Q: The target is non-histone chromosomal protein 6: MPKASAKTSKSKGRGAEKKKKDPNAPKRGLSAYMFFANEQRENVREENPGISFGQVGKVLGDRWKALSEKQREPYEKKAATDKKRYEDEKAKYNAQEDDEDSG

The starting minibinder is: SERAMRRAKRRTLDEAESVLDDVQFILDDAQRKIRNPGYLGSLREKQAFLRNLKRQRRALLPDRAPDALERAQDVLHGAMYLYLAANDLQRAVQ

The two are predicted to dock like this:
């Protein structure tokens, strides 16, 4: 799970809200390219029987670069939605850890 | 004009550096996860791909070429692809 959404926290990365390894912690959001690659990698393999792992990656990168801005838009929307999902879940997760007041 | 071009180049280079920082984060995460076997390529293939991406990132860190951002984004996309495969490796444990 990358931080391809360019959400960076400068100067404050001292683990103030250090989270323990928790399998229930929300999973970070996927980038637009990740949605594209996840959708298309099986197609690349089917179209190119026997293609190597690295060659699939090259084909996916080339196809992404060939997309128009309009063709990328559905993936950008998926990434934006998933980023919002992650941020909402993270806020709830952090609030739940601090106090248990949900009536 | 020359000034406008210079400003655009600097913004492009700053953006390329940001992309390469994201690549480092993604590759460190993938390195921790690709130890497990899986169906999306052998462990050796994934580790070779990881090493290649790290080499490409390192070569670009001081790069001030006009296409530095495009090249950095290519490396980022490779890293993202590897990340997807590394997560599949962890989930494909039989």
């Amino acid at each position: 799970m990358p931080k391809a959404s360019a959400k960076t926290s400068k100067s404050k990365g001292r683990g103030a809200e250090k989270k323990k390894k928790d399998p229930n912690a929300p999973k970070r959001g996927l980038s637009a390219y990740m949605f594209f690659a996840n959708e298309q990698r099986e197609n690349v393999r089917e179209e190119n029987p026997g293609i190597s792992f690295g060659q699939v990656g090259k084909v996916l990168g080339d196809r992404w670069k060939a997309l128009s801005e309009k063709q990328r838009e559905p993936y950008e929307k998926k990434a934006a939605t998933d980023k919002k999902r992650y941020e909402d879940e993270k806020a709830k997760y952090n609030a739940q850890e601090d106090d248990e007041d949900s009536g | 004009s020359e000034r406008a071009m210079r400003r655009a180049k600097r913004r492009t280079l700053d953006e390329a550096e940001s992309v390469l920082d994201d690549v480092q984060f993604i590759l460190d995460d993938a390195q921790r996860k690709i130890r497990n076997p899986g169906y999306l390529g052998s462990l050796r293939e994934k580790q070779a791909f990881l090493r290649n991406l790290k080499r490409q990132r390192r070569a670009l860190l001081p790069d001030r070429a006009p296409d530095a951002l495009e090249r950095a984004q290519d490396v980022l996309h490779g890293a993202m692809y590897l990340y997807l495969a590394a997560n599949d490796l962890q989930r494909a444990v039989q």

A: All structures and effects here are predicted by a model, and none is measured.

Q: The first step is H77I. The binder's His77, on helix 3, rests against the target's Tyr33 and Trp64. Is the predicted effect on affinity positive, negative, or null?

A: Strongly negative. No reliable binding arrangement emerges. Branched isoleucine probably fits those aromatics less well than a flat ring does. The start remains the working design, the base for each step until a variant beats it.

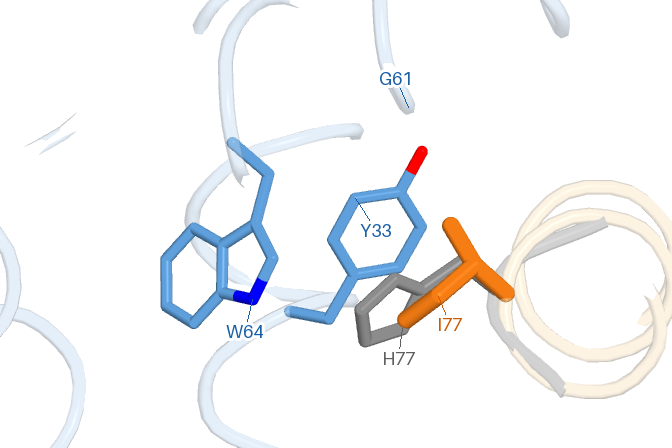
H77I overlaid on the earlier pose near target Tyr33 and Trp64, with the old side chain gray, the new one orange and target residues blue. These views use one predicted model apiece and draw its polar contacts as dashes; the discussion ignores those that don't recur across predictions.

Q: Binder Glu70, on helix 3, forms a salt bridge with target Lys65. Is the E70K variant a weaker or stronger partner?

A: Much weaker, the model suggests, and it cannot be placed with confidence. Reversing the charge likely turns attraction into repulsion.

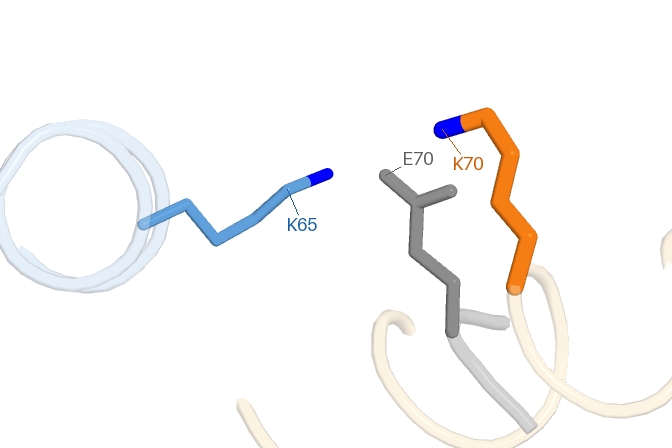
E70K overlaid on the earlier pose, beside target Lys65.

Q: Binder Asp22, on helix 1, has no steady contact, while His77 meets target Tyr33 and Trp64. Is complex formation favoured or disfavoured by D22L with H77W?

A: Heavily disfavoured in the prediction, with no settled pose. Tryptophan may be too bulky here, though either substitution could be responsible.

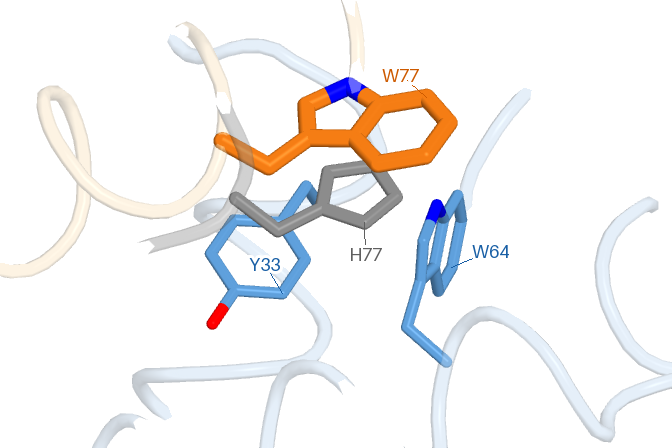
H77W with target Tyr33 and Trp64.

Q: Binder Phe25, on helix 1, lies against target Arg28. What is the computed effect of F25S on affinity?

A: Strongly positive, and this becomes the working design. Ser25 has no steady contact, but the binder shifts. Its Ser18 hydrogen-bonds to Arg28, and its Leu53 and Gln56 meet target Phe53 as its Lys46 lets go. Removing the bulky ring may free Arg28 for polar partners.

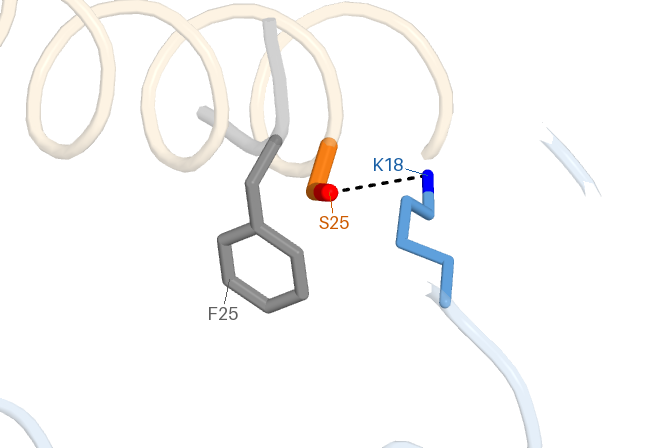
F25S near target Lys18, with the old binder overlaid on the new pose.

Q: Binder Met80, on helix 3, touches target Ser31, Tyr33 and Met34. Does M80L make a weaker or stronger partner?

A: Weaker, by prediction. Leucine keeps Tyr33 and Met34 but loses Ser31, perhaps because it lacks methionine's reach.

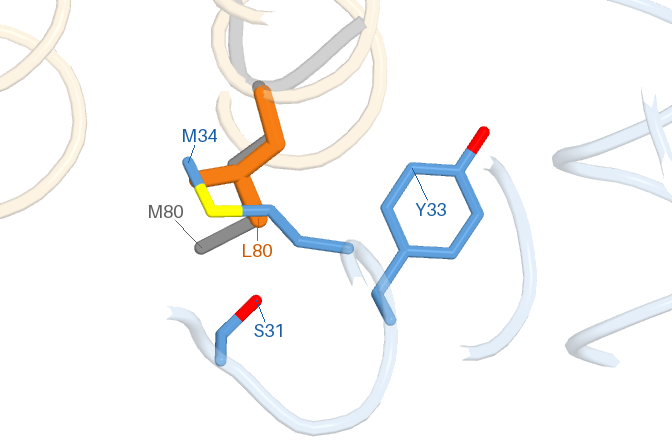
M80L with target Ser31, Tyr33 and Met34.

Q: In the working design, Asp22 now forms a salt bridge with target Arg28, while Gln90, on helix 3, has no steady partner. Do D22E and Q90Y together favour or disfavour the complex?

A: They disfavour it in the model. Glu22 keeps the bridge and also lies against Arg28, and Tyr90 finds no lasting contact. These contacts don't explain the decline.

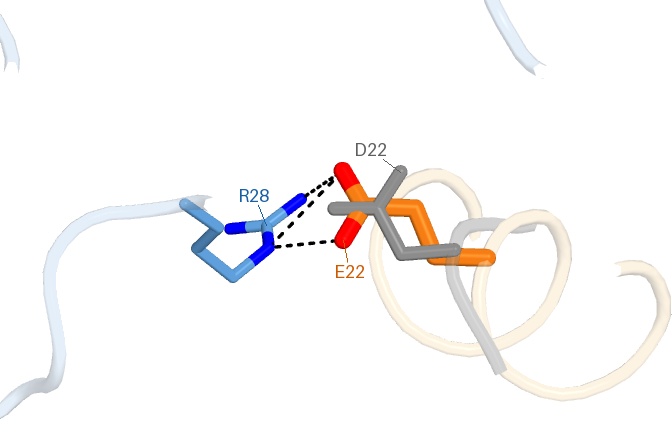
D22E with target Arg28.

Q: Binder Tyr81, on helix 3, nestles among target Phe53, Val56, Gly57 and Leu60. Is the effect of Y81R positive, negative, or null?

A: Strongly negative for predicted affinity, leaving no dependable pose. This nonpolar patch probably suits a ring far better than a charged group.

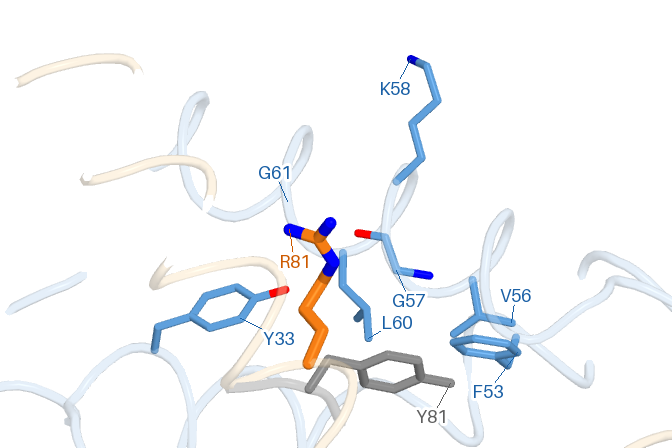
Y81R with target residues including Phe53, Val56, Gly57 and Leu60.

Q: The next step pairs V19K with M80I. Binder Val19, on helix 1, only grazes target Arg28, and Met80 spans target Ser31, Tyr33 and Met34. A weaker or stronger partner?

A: Much weaker, it appears, as the model finds no convincing placement. Lysine might repel Arg28 and isoleucine might miss Ser31, but this step cannot separate the two.

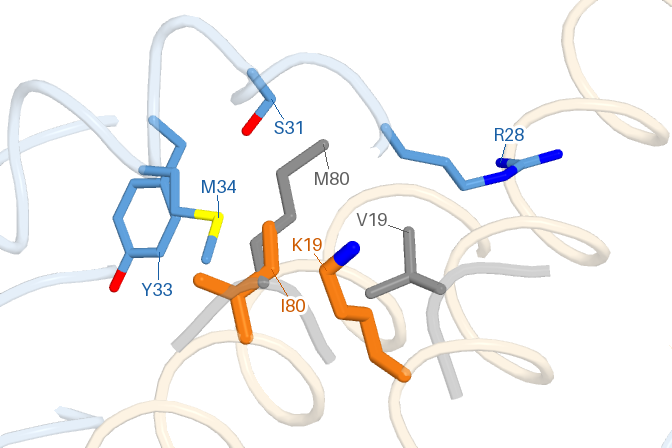
M80I and V19K with target Arg28, Ser31, Tyr33 and Met34.

Q: On binder helix 3, Leu82 touches target Phe53, and Leu84 touches target Met34, Ala37 and Asn38. Is complex formation favoured or disfavoured by L82V with L84Q?

A: Disfavoured, as computed. Val82 still meets Phe53, but Gln84 keeps only Met34. The pose shifts, rearranging the contacts around Phe53 and separating binder Met80 from target Ser31. Lost packing at position 84 may contribute, though neither substitution is isolated here.

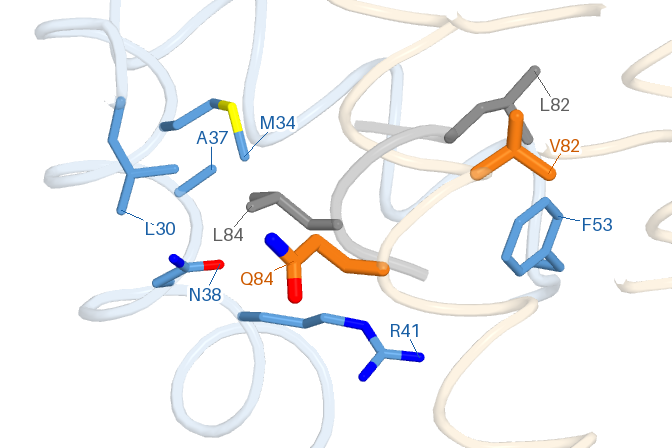
L84Q and L82V with target Met34, Ala37, Asn38 and Phe53.

Q: Then come M80K and Y83L, both on helix 3. Binder Met80 covers target Ser31, Tyr33 and Met34, and binder Tyr83 leans on target Arg28 and Met34. What is the expected effect on affinity?

A: Strongly negative, with no trustworthy pose. Lysine may be unwelcome on so basic a target, and leucine may cover less than the ring did. Their shares are unknown.

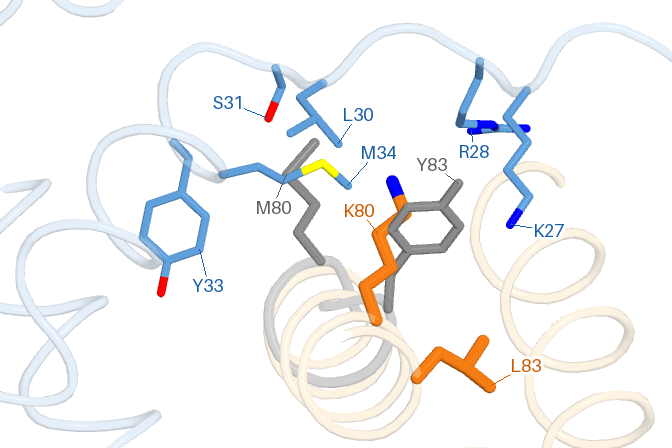
M80K and Y83L overlaid on the earlier pose, near target Arg28, Ser31, Tyr33 and Met34.

Q: D22N replaces the binder aspartate that pairs with target Arg28. Is this variant a weaker or stronger partner?

A: Much weaker in the prediction, and its placement is uncertain. Asparagine is similar in size but neutral, which suggests that the charge matters.

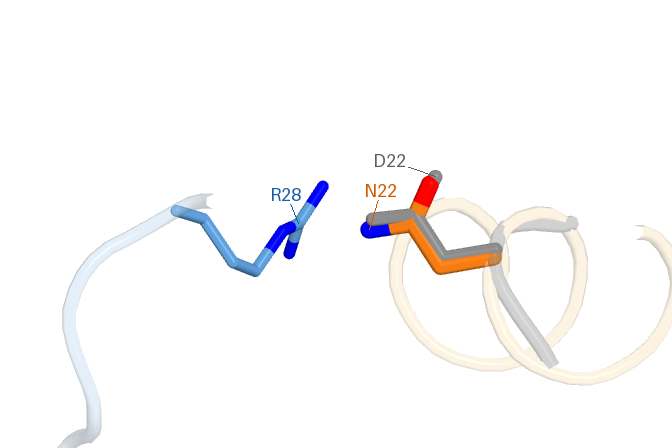
D22N overlaid on the earlier pose, beside target Arg28.

Q: Binder Lys46, on helix 2, currently has no steady contact, while Met80 touches target Ser31, Tyr33 and Met34. Do K46Y and M80E favour or disfavour the complex?

A: They favour it in the model, and both join F25S in the working design. Tyr46 settles against target Phe53, while Glu80 hydrogen-bonds to Ser31 and keeps Met34. Binder Glu15 gains a salt bridge with target Arg28, and binder Glu45 meets Phe53 as binder Leu53 and Gln56 leave it. The gain could come from the added ring, the hydrogen bond, or both.

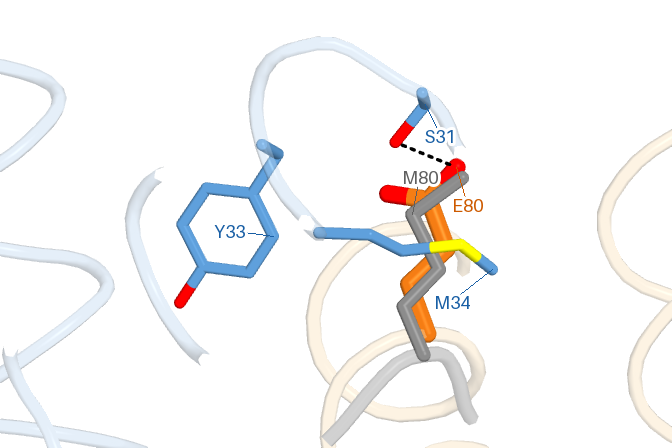
M80E with target Ser31, Tyr33 and Met34.

Q: E80I replaces that glutamate beside target Ser31 and Met34. Is its modelled effect on affinity positive, negative, or null?

A: Strongly negative. Isoleucine touches target Tyr33 and Met34 but loses Ser31. Target Arg28 also loses its bridge to binder Glu15 and its backbone hydrogen bond with binder Ser18. As with leucine at position 80, nonpolar contact seems a poor replacement for reaching Ser31.

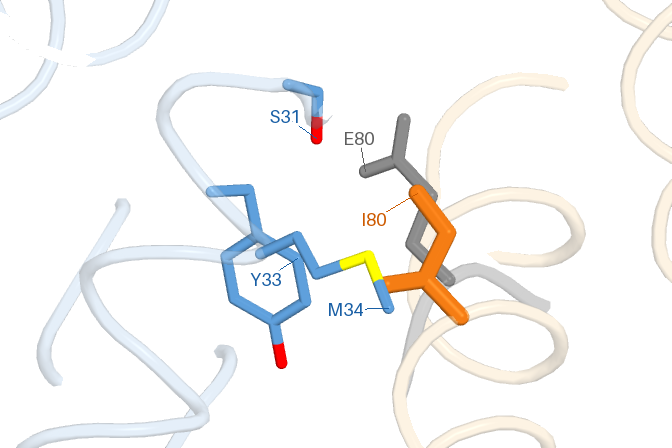
E80I with target Ser31, Tyr33 and Met34.

Q: Binder Tyr81 now hydrogen-bonds to the backbone of target Phe53, besides filling its nonpolar patch. Is the Y81F variant a weaker or stronger partner?

A: Apparently neither: the prediction is about the same, so Tyr81 stays. Phenylalanine loses the hydrogen bond, keeps the patch and also touches target Arg41. The ring seems to matter more than the hydroxyl.

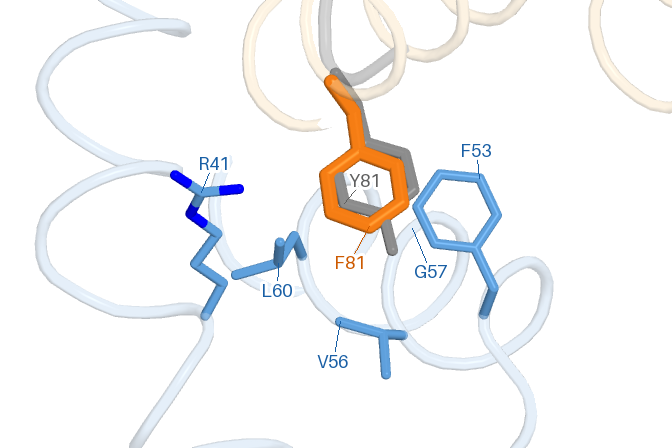
Y81F with target Arg41, Phe53, Val56, Gly57 and Leu60.

Q: Binder Glu70 still pairs with target Lys65. Is complex formation favoured or disfavoured by E70A?

A: Heavily disfavoured, the model predicts. Alanine makes no steady contact. Target Arg28 trades binder Glu15 and Ser18 for Ser25, and binder Phe49 reaches target Gly54. Since both alanine and lysine fare badly, the salt bridge itself is probably important.

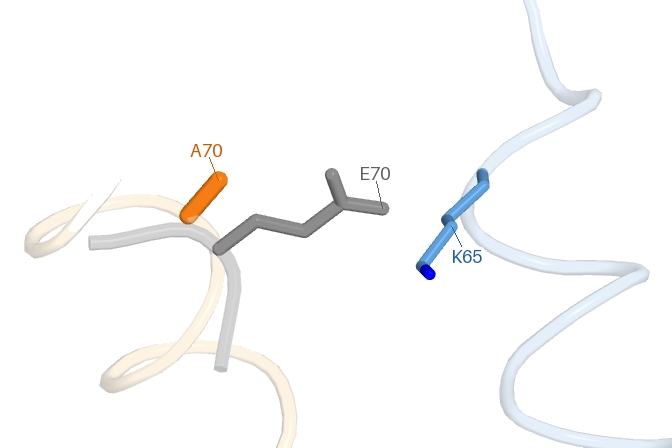
E70A with target Lys65.

Q: What about L84Q alone, replacing the binder leucine against target Met34, Ala37 and Asn38? Positive, negative, or null?

A: Strongly negative for computed affinity. Glutamine holds only Met34. The binder also loses Asp88's salt bridge to target Arg41, Tyr83's contact with Met34 and Ser18's backbone hydrogen bond with target Arg28. A nonpolar side chain here likely keeps helix 3 seated.

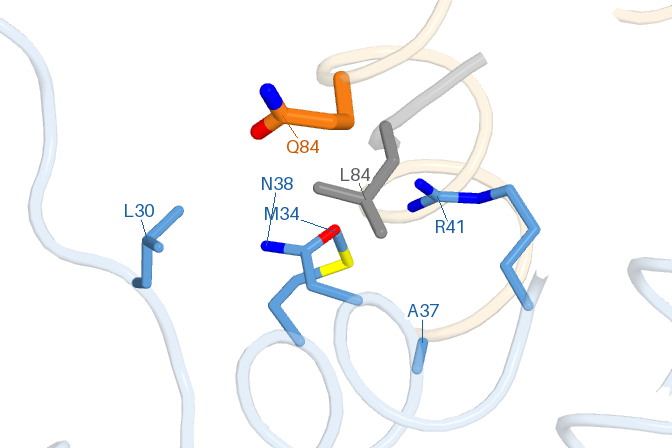
L84Q with target Met34, Ala37, Asn38 and Arg41.

Q: Binder Ala85, on helix 3, sits against target Phe53. Does A85I give a weaker or stronger partner?

A: Much weaker, by prediction. Isoleucine still touches Phe53, but target Arg28 switches from binder Glu15 and Ser18 to Ser25, Ile26 and Asp29. The extra bulk may disturb the fit across the interface.

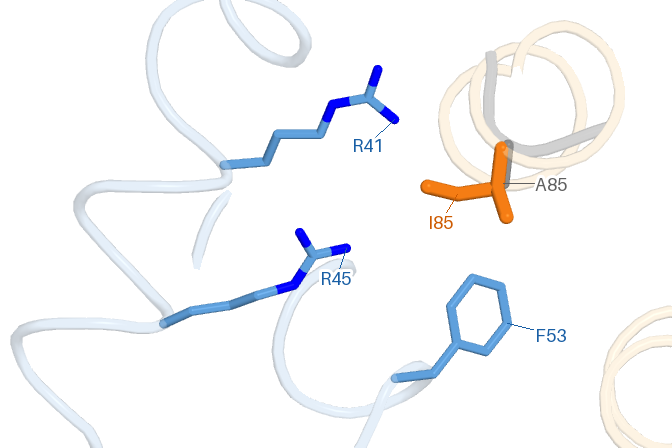
A85I with target Arg41, Arg45 and Phe53.

Q: Which design is best overall?

A: The one carrying F25S, K46Y and M80E. It is predicted to be far better than the start, with a confidently modelled interface: SERAMRRAKRRTLDEAESVLDDVQSILDDAQRKIRNPGYLGSLREYQAFLRNLKRQRRALLPDRAPDALERAQDVLHGAEYLYLAANDLQRAVQ

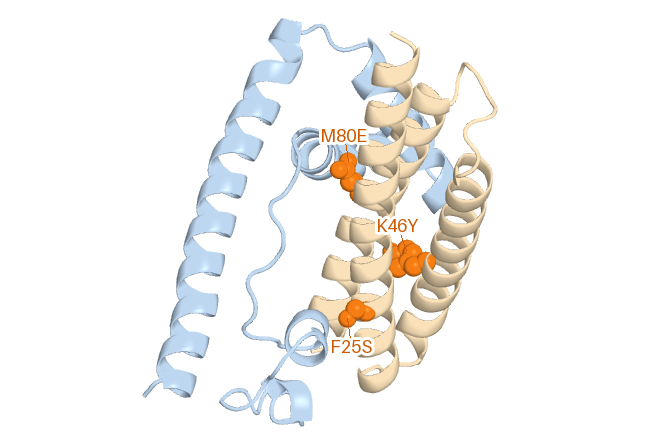
The whole final complex, with the target pale blue, the binder pale orange and the side chains changed by F25S, K46Y and M80E as orange spheres.

Q: What does this target want from a binder?

A: The predictions favour a closely packed helix 3. That means an aromatic ring at binder position 81 for the patch around target Phe53, a small alanine at 85, leucine at 84 against target Met34 and Ala37, and histidine at 77 beside target Tyr33. Position 80 does best when it reaches target Ser31, as glutamate does. That glutamate arrives together with Tyr46 on helix 2, so their benefits are not separated.

Around this core, the predictions favour acids facing the target's basic residues, notably Asp22 for Arg28 and Glu70 for Lys65, and serine over phenylalanine at 25. They argue against removing those charges, adding bulk at 85, or placing isoleucine at 77, branched nonpolar residues at 80, arginine at 81 or glutamine at 84.